A binder for this site on the BppU N-terminal domain-containing protein has to satisfy mixed chemistry. The strands present small and branched hydrophobic side chains among a few polar ones, while the adjoining loops add charges and exposed backbone that must give up water to be covered.

The target sequence is: MKRALIQSVKVTPYTSEDAINREGFLSGILAVKVGSPSGSPTGMAVKLTITESDQQSTGYAPVKDKLVCVGNAPLDDAGVISVTTDAAGGELVNFDLDLVGLKQYIKVKVEISCSGGSTPSCEATAALALGDASEVPV

The starting design, a 65-residue minibinder with two helices, is: SLSPAFVREQDRKVAMILAKYQRMRDEYDERNAGMSEKHRMRMMFRYQIMALREMARMFMEMMAQ

Predicted starting complex, target first:
């Protein structure tokens, strides 16, 4: 009798700063698809600002657990992390999220920062996959 | 906002991805039956993340159509 890998999963599009009700979910992926840049940038990064609240509409503050993005550098005091990506664009950049101990409502501001070139810009799209780290009681 | 047909296709693909990574985890556990509980839990987490990553990628591809 083999344990289910994931008992509950939720996969949705994610618009920057949407309130995420993570109740019942212990792990997640925020996948950010980097579009085609304009202005020929020579450097690009995916920038996230992650905040949490006990209420859906108000009270958001930088997440206390600065290690929420597993395998990445800690968030700064403003809840910000920046991850370098190919300046040519087109990459899918995954952020592994450890949701244990976070407040019920999470917001992620998703930005592409560009440097070099001439007035560079780049759009991003995102998807959120939430899963519980199911533990069958012993 | 998503159509019923889209949701059914999403559910089907999610189930296929789960089945794939459940098989991979089960084969790893069988091959490594002597591993510590700590090691087993770490690999469990890794397979969960791999499945979620593939689901997110699949969803992004579906939305692009």
């Amino acid at each position: 009798m083999k344990r289910a890998l994931i008992q509950s999963v939720k996969v949705t599009p994610y618009t920057s700063e949407d309130a995420i009700n993570r109740e019942g979910f212990l792990s997640g992926i925020l996948a950010v698809k980097v579009g085609s840049p304009s202005g020929s940038p020579t450097g690009m990064a995916v920038k996230l600002t992650i905040t949490e609240s006990d209420q859906q509409s108000t009270g958001y503050a930088p997440v206390k657990d600065k290690l929420v993005c597993v395998g990445n550098a800690p968030l700064d005091d403003a809840g910000v992390i920046s991850v370098t990506t190919d300046a040519a664009g087109g990459e899918l950049v995954n952020f592994d999220l450890d949701l244990v101990g976070l407040k019920q409502y999470i917001k992620v501001k998703v930005e592409i920062s560009c440097s070099g070139g001439s007035t560079p810009s780049c759009e991003a799209t995102a998807a959120l996959a939430l899963g519980d780290a199911s533990e069958v009681p012993v | 906002s998503l159509s019923p047909a889209f949701v059914r296709e999403q559910d089907r693909k999610v189930a296929m991805i789960l089945a794939k990574y459940q098989r991979m985890r089960d084969e790893y556990d069988e091959r490594n039956a002597g591993m510590s509980e700590k090691h087993r839990m770490r690999m469990m987490f890794r397979y969960q993340i791999m499945a979620l990553r593939e689901m997110a990628r699949m969803f992004m591809e579906m939305m692009a159509q």

All structures and outcomes here are computed predictions, and none has been tested experimentally. Each round mutates the reference, meaning the best design so far, and is judged against it.

Round 1 puts glutamine in place of Arg25, on the binder's first helix, and the result is a predicted loss. The arginine hydrogen-bonds to the backbone of target Arg3 and lies against target Leu5, whereas the variant cannot be placed on the target with confidence. The shorter glutamine may be unable to reach this loop.

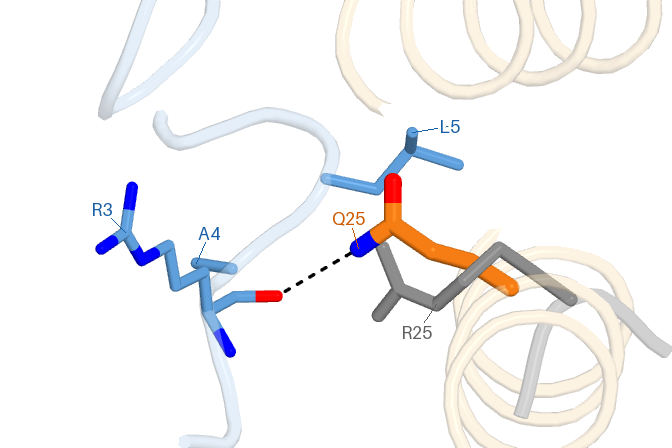
Glutamine in place of Arg25 near target Arg3, Ala4 and Leu5, with the old side chain gray, the new one orange and target residues blue. These views use one predicted model apiece and draw its polar contacts as dashes; the text goes by what most predictions agree on, which may be fewer bonds.

In round 2, arginine in place of Gln10 on the first helix is expected to enhance affinity greatly. Both residues hydrogen-bond to the backbone of target Val11, but arginine also rests against that valine. Binder Val14 now meets it too, and binder Met63 reaches target Pro13 and Ala127, so the benefit may lie in how this whole end settles. This variant becomes the reference.

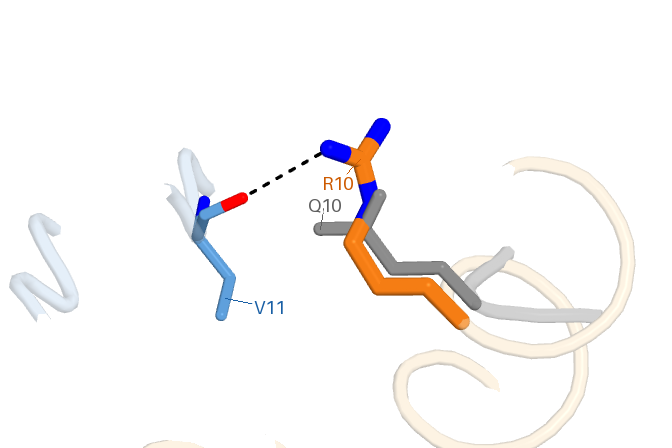
Arginine in place of Gln10, beside target Val11.

Round 3 combines isoleucine in place of Tyr47 with valine in place of Ala56, both on the second helix, for a predicted loss. Isoleucine keeps the contact with target Leu5, and valine extends from target Ile29 to Ala31 and Ala127. However, binder Val14 leaves target Val11, and binder Leu18 and Met44 leave target Leu5. The added bulk at 56 may prop the binder up, though neither mutation is tested alone.

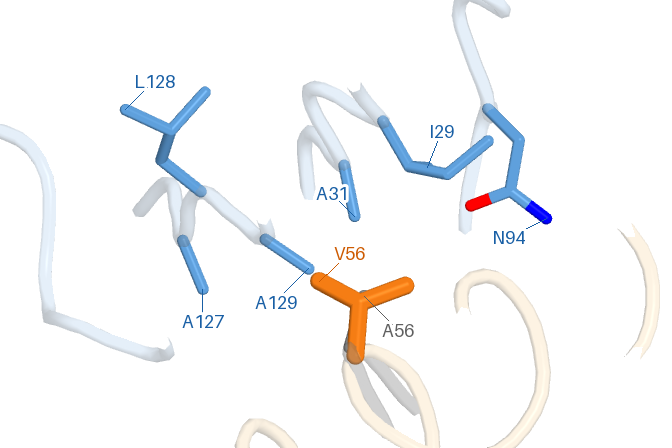
Valine in place of Ala56, among target Ile29, Ala31, Ala127 and Ala129.

Tryptophan in place of Arg10 and lysine in place of Gln22 give a large predicted loss in round 4. Tryptophan still touches target Val11 but makes no hydrogen bond to it. Gln22, further along the first helix, bonds to the backbone of target Arg3 and Leu5, while lysine retains only a contact with Ala4. Lost backbone bonding is a plausible cause, with each mutation's share unknown.

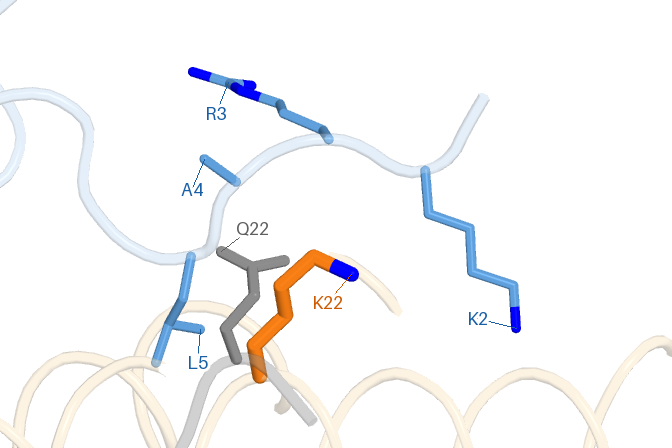
Lysine in place of Gln22, alongside target Lys2, Arg3, Ala4 and Leu5.

Round 5, with proline in place of Arg40, is expected to reduce affinity sharply. The arginine has no lasting contact with the target, yet the variant finds no reliable binding position. Proline lacks the amide hydrogen used in helical bonding and probably distorts the second helix.

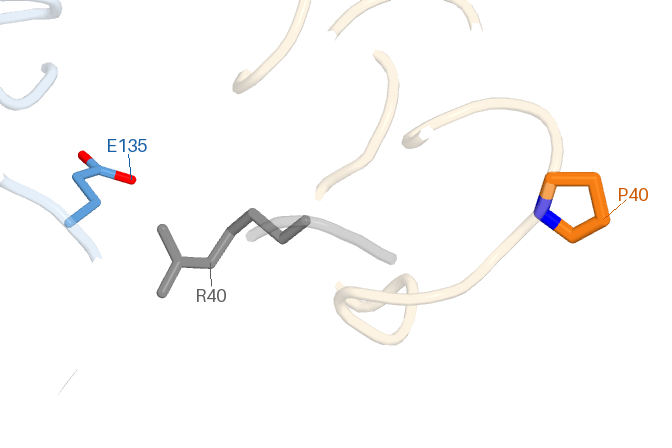
Proline in place of Arg40, overlaid on the reference pose near target Glu135.

Round 6 pairs glutamate in place of Arg25 with tryptophan in place of Gln48, and the predicted loss is large. In the reference, Gln48 on the second helix bonds to the backbone of target Leu5 and fits among Leu5, Ile6 and Ala133. The variant's placement is uncertain. Glutamate cannot donate the arginine's hydrogen bond to target Arg3, and tryptophan may be too bulky, so either could be responsible.

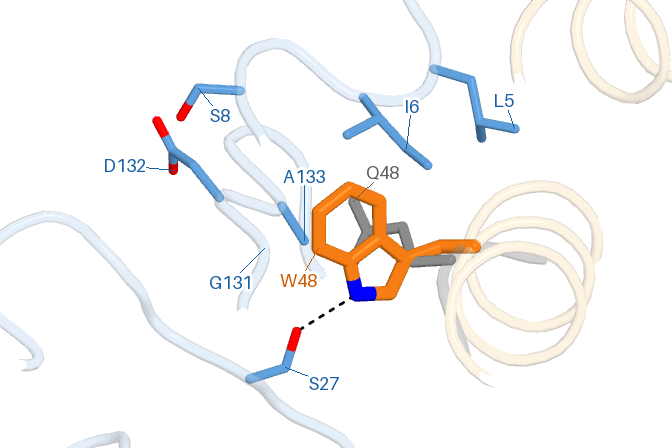
Tryptophan in place of Gln48, with target Leu5, Ile6, Ser27 and Ala133.

Leucine in place of Met44 leaves predicted affinity about the same in round 7. The methionine, on the second helix, leans on target Leu5, while leucine only grazes Leu5 and Ser134. Binder Leu18 also loses target Leu5, and binder Gln48 loses target Ala133. These contacts appear dispensable, and the reference keeps Met44.

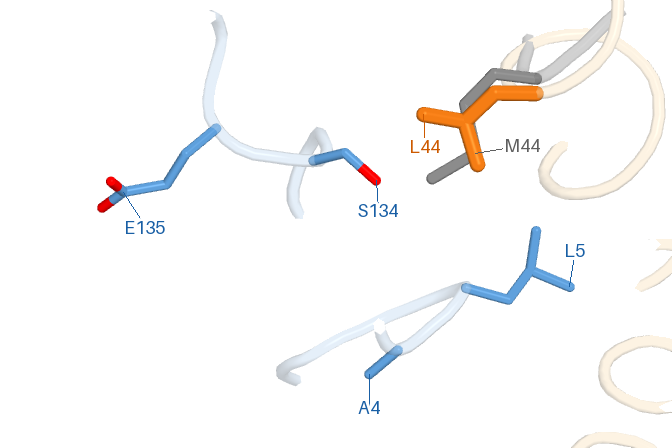
Leucine in place of Met44, near target Ala4, Leu5, Ser134 and Glu135.

In round 8, isoleucine in place of Ala51 and valine in place of Leu52 bring a large predicted loss. Binder Ala51 only brushes target Leu5 and Ile6, but binder Leu52 spans target Ile6, Ala129, Leu130 and Gly131. No dependable arrangement emerges for the variant. Valine may fall short of that surface, and adjacent beta-branched residues may also weaken the second helix.

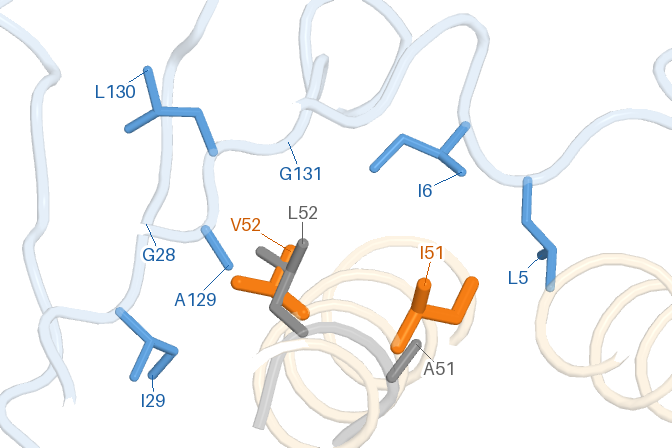
Valine in place of Leu52 and isoleucine in place of Ala51, facing target Leu5, Ile6, Ala129, Leu130 and Gly131.

Round 9 tries tyrosine in place of Phe59, late in the second helix, which is expected to reduce affinity greatly. Either ring covers target Val11, Thr12 and Pro13, but binder Arg10, Leu52 and Met60 lose their packing against target Val11, Leu130 and Leu92, respectively. Accommodating the polar hydroxyl may shift the binder.

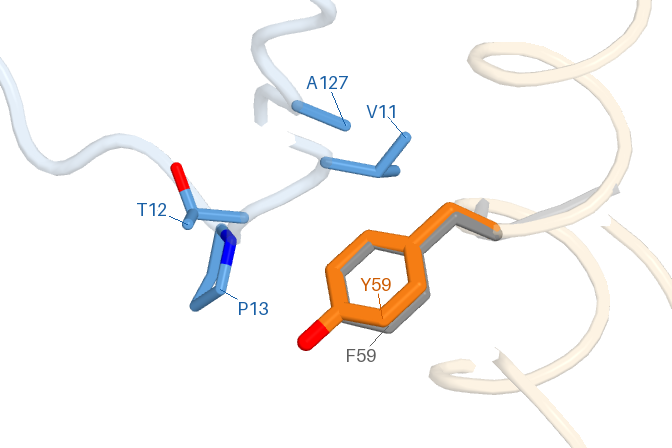
Tyrosine in place of Phe59, against target Val11, Thr12, Pro13 and Ala127.

With glutamate in place of Arg57, round 10 shows essentially no predicted change. Both second-helix residues touch target Leu92. Glutamate adds a hydrogen bond to target Asn94, and binder Met60 picks up target Ala31. The sign of the charge seems unimportant here, and the mutation is not carried forward.

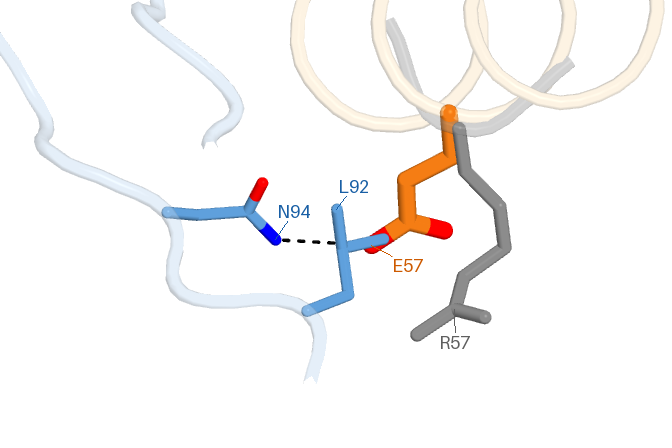
Glutamate in place of Arg57, next to target Leu92 and Asn94.

Tyrosine in place of Met60 produces a large predicted loss in round 11. From the second helix, methionine stretches across target Lys33, Leu92, Thr125, Ala126 and Ala127, of which tyrosine keeps only Lys33. Binder Leu18 and Met44 also part from target Leu5, and binder Leu52 from target Leu130. A rigid, polar-tipped ring probably cannot follow this surface as an aliphatic chain does.

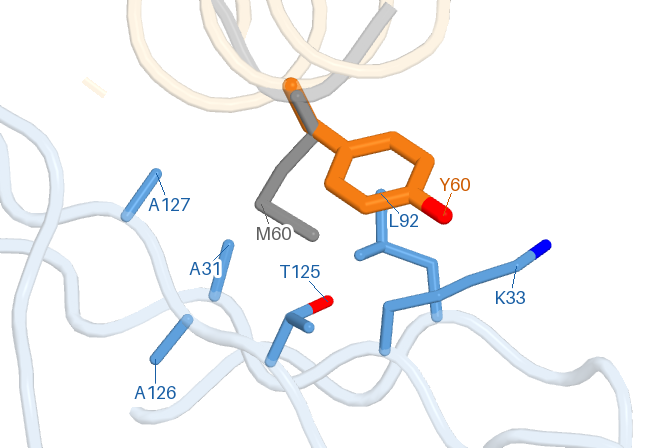
Tyrosine in place of Met60, with target Lys33, Leu92 and Thr125 to Ala127.

Round 12 introduces methionine in place of Ile49 and leucine in place of Met60, for a predicted gain. Where isoleucine only skims the target, methionine settles against its Ile29 and Asp96. Leucine trades target Leu92 for Ala31 and holds the other contacts at 60, while binder Phe59 gains target Ala127. The second helix seems to fit the strands more closely, although neither mutation can be credited alone. Both enter the reference.

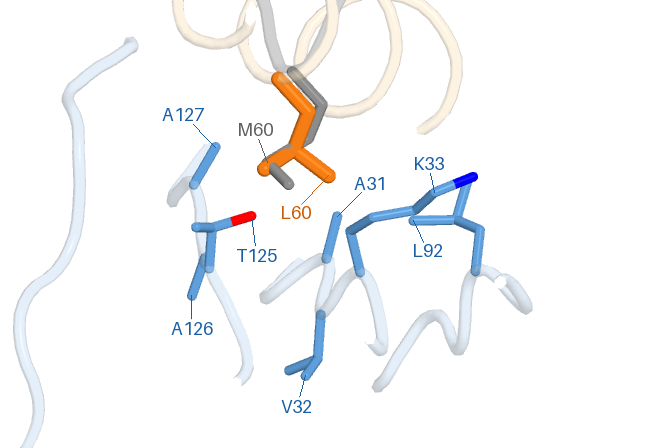
Leucine in place of Met60, among target Ala31, Lys33, Leu92 and Thr125 to Ala127.

In round 13, leucine in place of Gln22 is expected to reduce affinity substantially. Glutamine contacts target Ala4 and Leu5 and bonds to the Leu5 backbone, whereas leucine touches only target Ile6. Binder Asp26 and Glu30 let go of target Lys2, and new contacts from binder Gln48, Leu52 and Met55 do not compensate. Like the earlier lysine variant, this suggests that the loop is best held by the amide's hydrogen bonding.

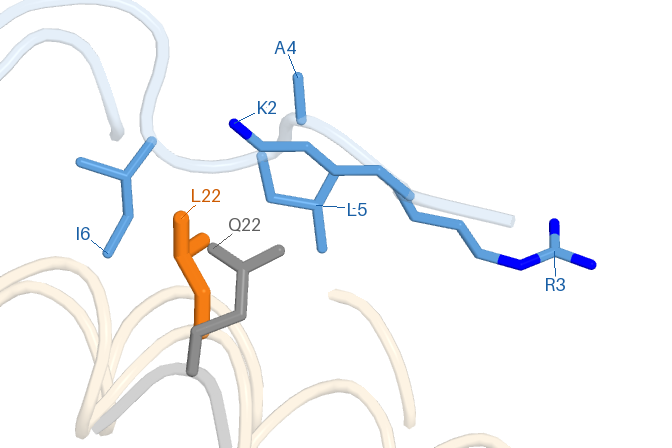
Leucine in place of Gln22, beside target Lys2 to Ile6.

Glycine in place of Phe45, together with tyrosine in place of Phe59, makes round 14 a predicted loss. Phe45, on the second helix, covers target Ala133, Ser134 and Glu135, while glycine scarcely reaches Glu135. Tyrosine keeps the contacts at 59, but binder Arg10 again stops packing against target Val11. Because tyrosine alone is unfavorable in round 9, the cost of glycine is unclear.

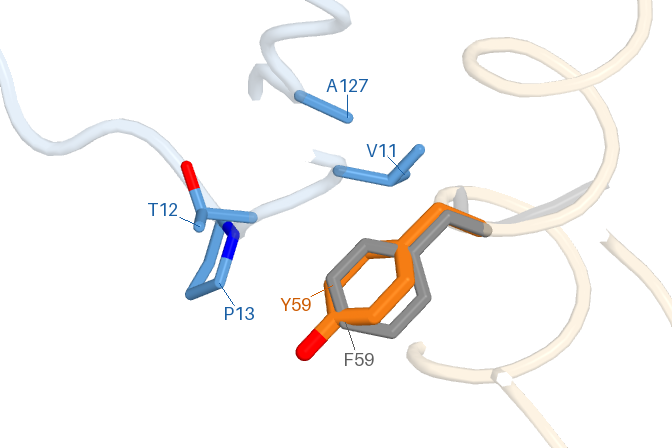
Tyrosine in place of Phe59, near target Val11, Thr12, Pro13 and Ala127.

Round 15 sets methionine in place of Asp26 on the first helix, and predicted affinity holds about level. Aspartate touches target Lys2, while methionine finds no steady partner, and the salt bridge from binder Glu30 to that lysine disappears. Such charged contacts may be worth little in competition with water. The reference stands.

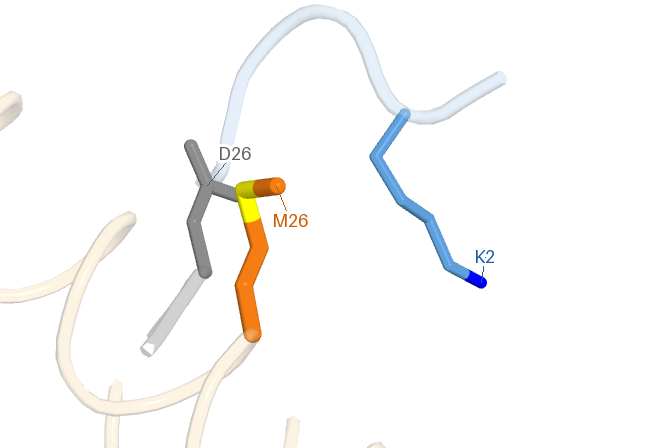
Methionine in place of Asp26, by target Lys2.

Methionine in place of Phe59 is expected to enhance affinity in round 16. It meets the same target residues, Val11, Thr12, Pro13 and Ala127, and some contacts with the target's N-terminal loop are lost, so the contacts do not explain the gain. A flexible nonpolar chain may suit this patch better than either aromatic ring. The reference takes on Met59.

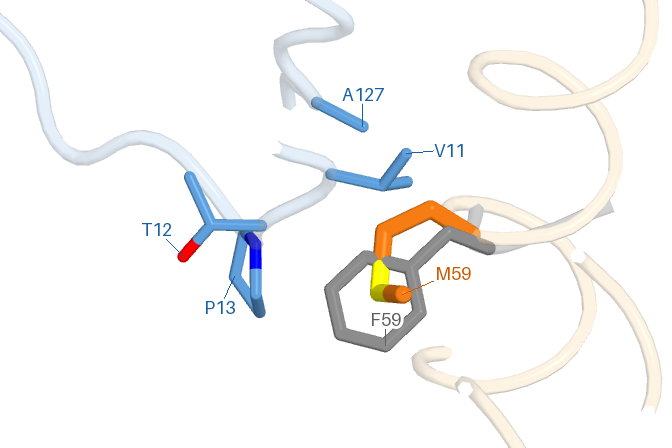
Methionine in place of Phe59, against target Val11, Thr12, Pro13 and Ala127.

Round 17, with methionine in place of Arg53, is predicted to be roughly neutral. This second-helix position stays on target Ile29 and exchanges a salt bridge with target Asp96 for a contact with Asn94. The nonpolar stretch common to both side chains may matter more than the charge. Arg53 is retained.

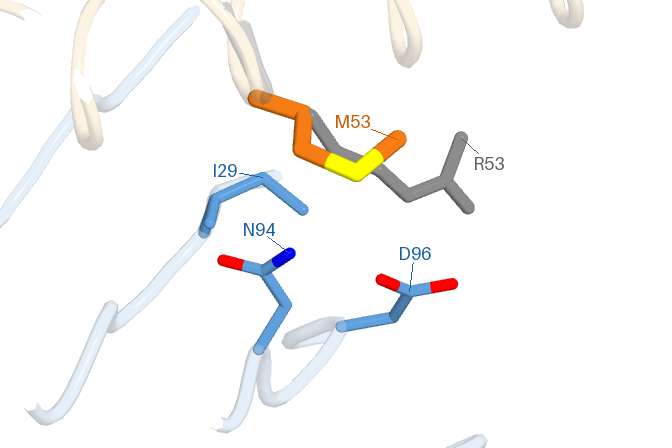
Methionine in place of Arg53, with target Ile29, Asn94 and Asp96.

In round 18, alanine in place of Arg10 brings no clear predicted gain or loss. The hydrogen bond and packing with target Val11 both vanish, while binder Leu18 regains target Leu5 and binder Glu30 its salt bridge with target Lys2. Those contacts may compensate, or the mutations adopted since round 2 may make arginine less necessary. The reference is unchanged.

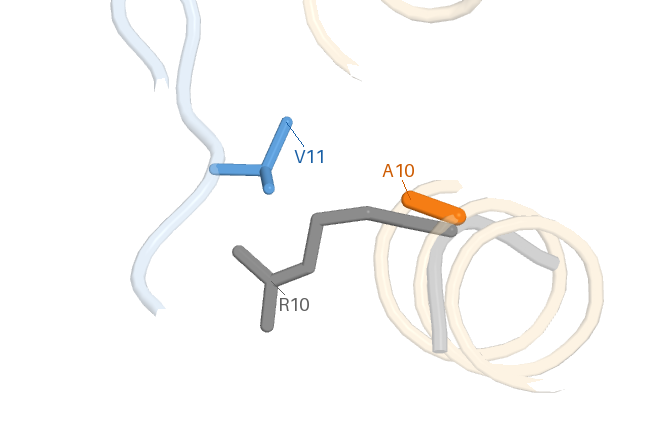
Alanine in place of Arg10, beside target Val11.

The best design overall is that of round 16, a large predicted gain over the start with a confidently modelled interface. It carries arginine in place of Gln10, methionine in place of both Ile49 and Phe59, and leucine in place of Met60.

Its sequence is: SLSPAFVRERDRKVAMILAKYQRMRDEYDERNAGMSEKHRMRMMFRYQMMALREMARMMLEMMAQ

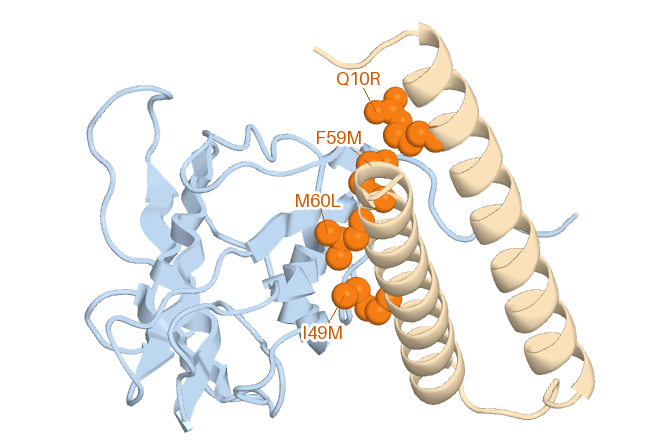
The whole final complex, with the target pale blue, the binder pale orange and the side chains that differ from the start as orange spheres.

At the target's N-terminal loop, the predictions favor side chains that hydrogen-bond to backbone: binder Gln22 and Arg25, and probably Gln48, which is changed only in a pair. Across the strands they favor aliphatic side chains, with methionine at binder position 59 and, on evidence from paired mutations, methionine at 49 and leucine at 52 and 60. Arginine at 10 ranks far above glutamine in the starting design, although alanine later matches it. Binder positions 26, 44, 53 and 57 tolerate the alternatives tried, and salt bridges appear to add little. The predictions argue against tyrosine at 59 or 60, proline within the second helix, the paired beta-branched mutations in its middle, and giving up hydrogen bonds to the backbone of target Arg3 and Leu5.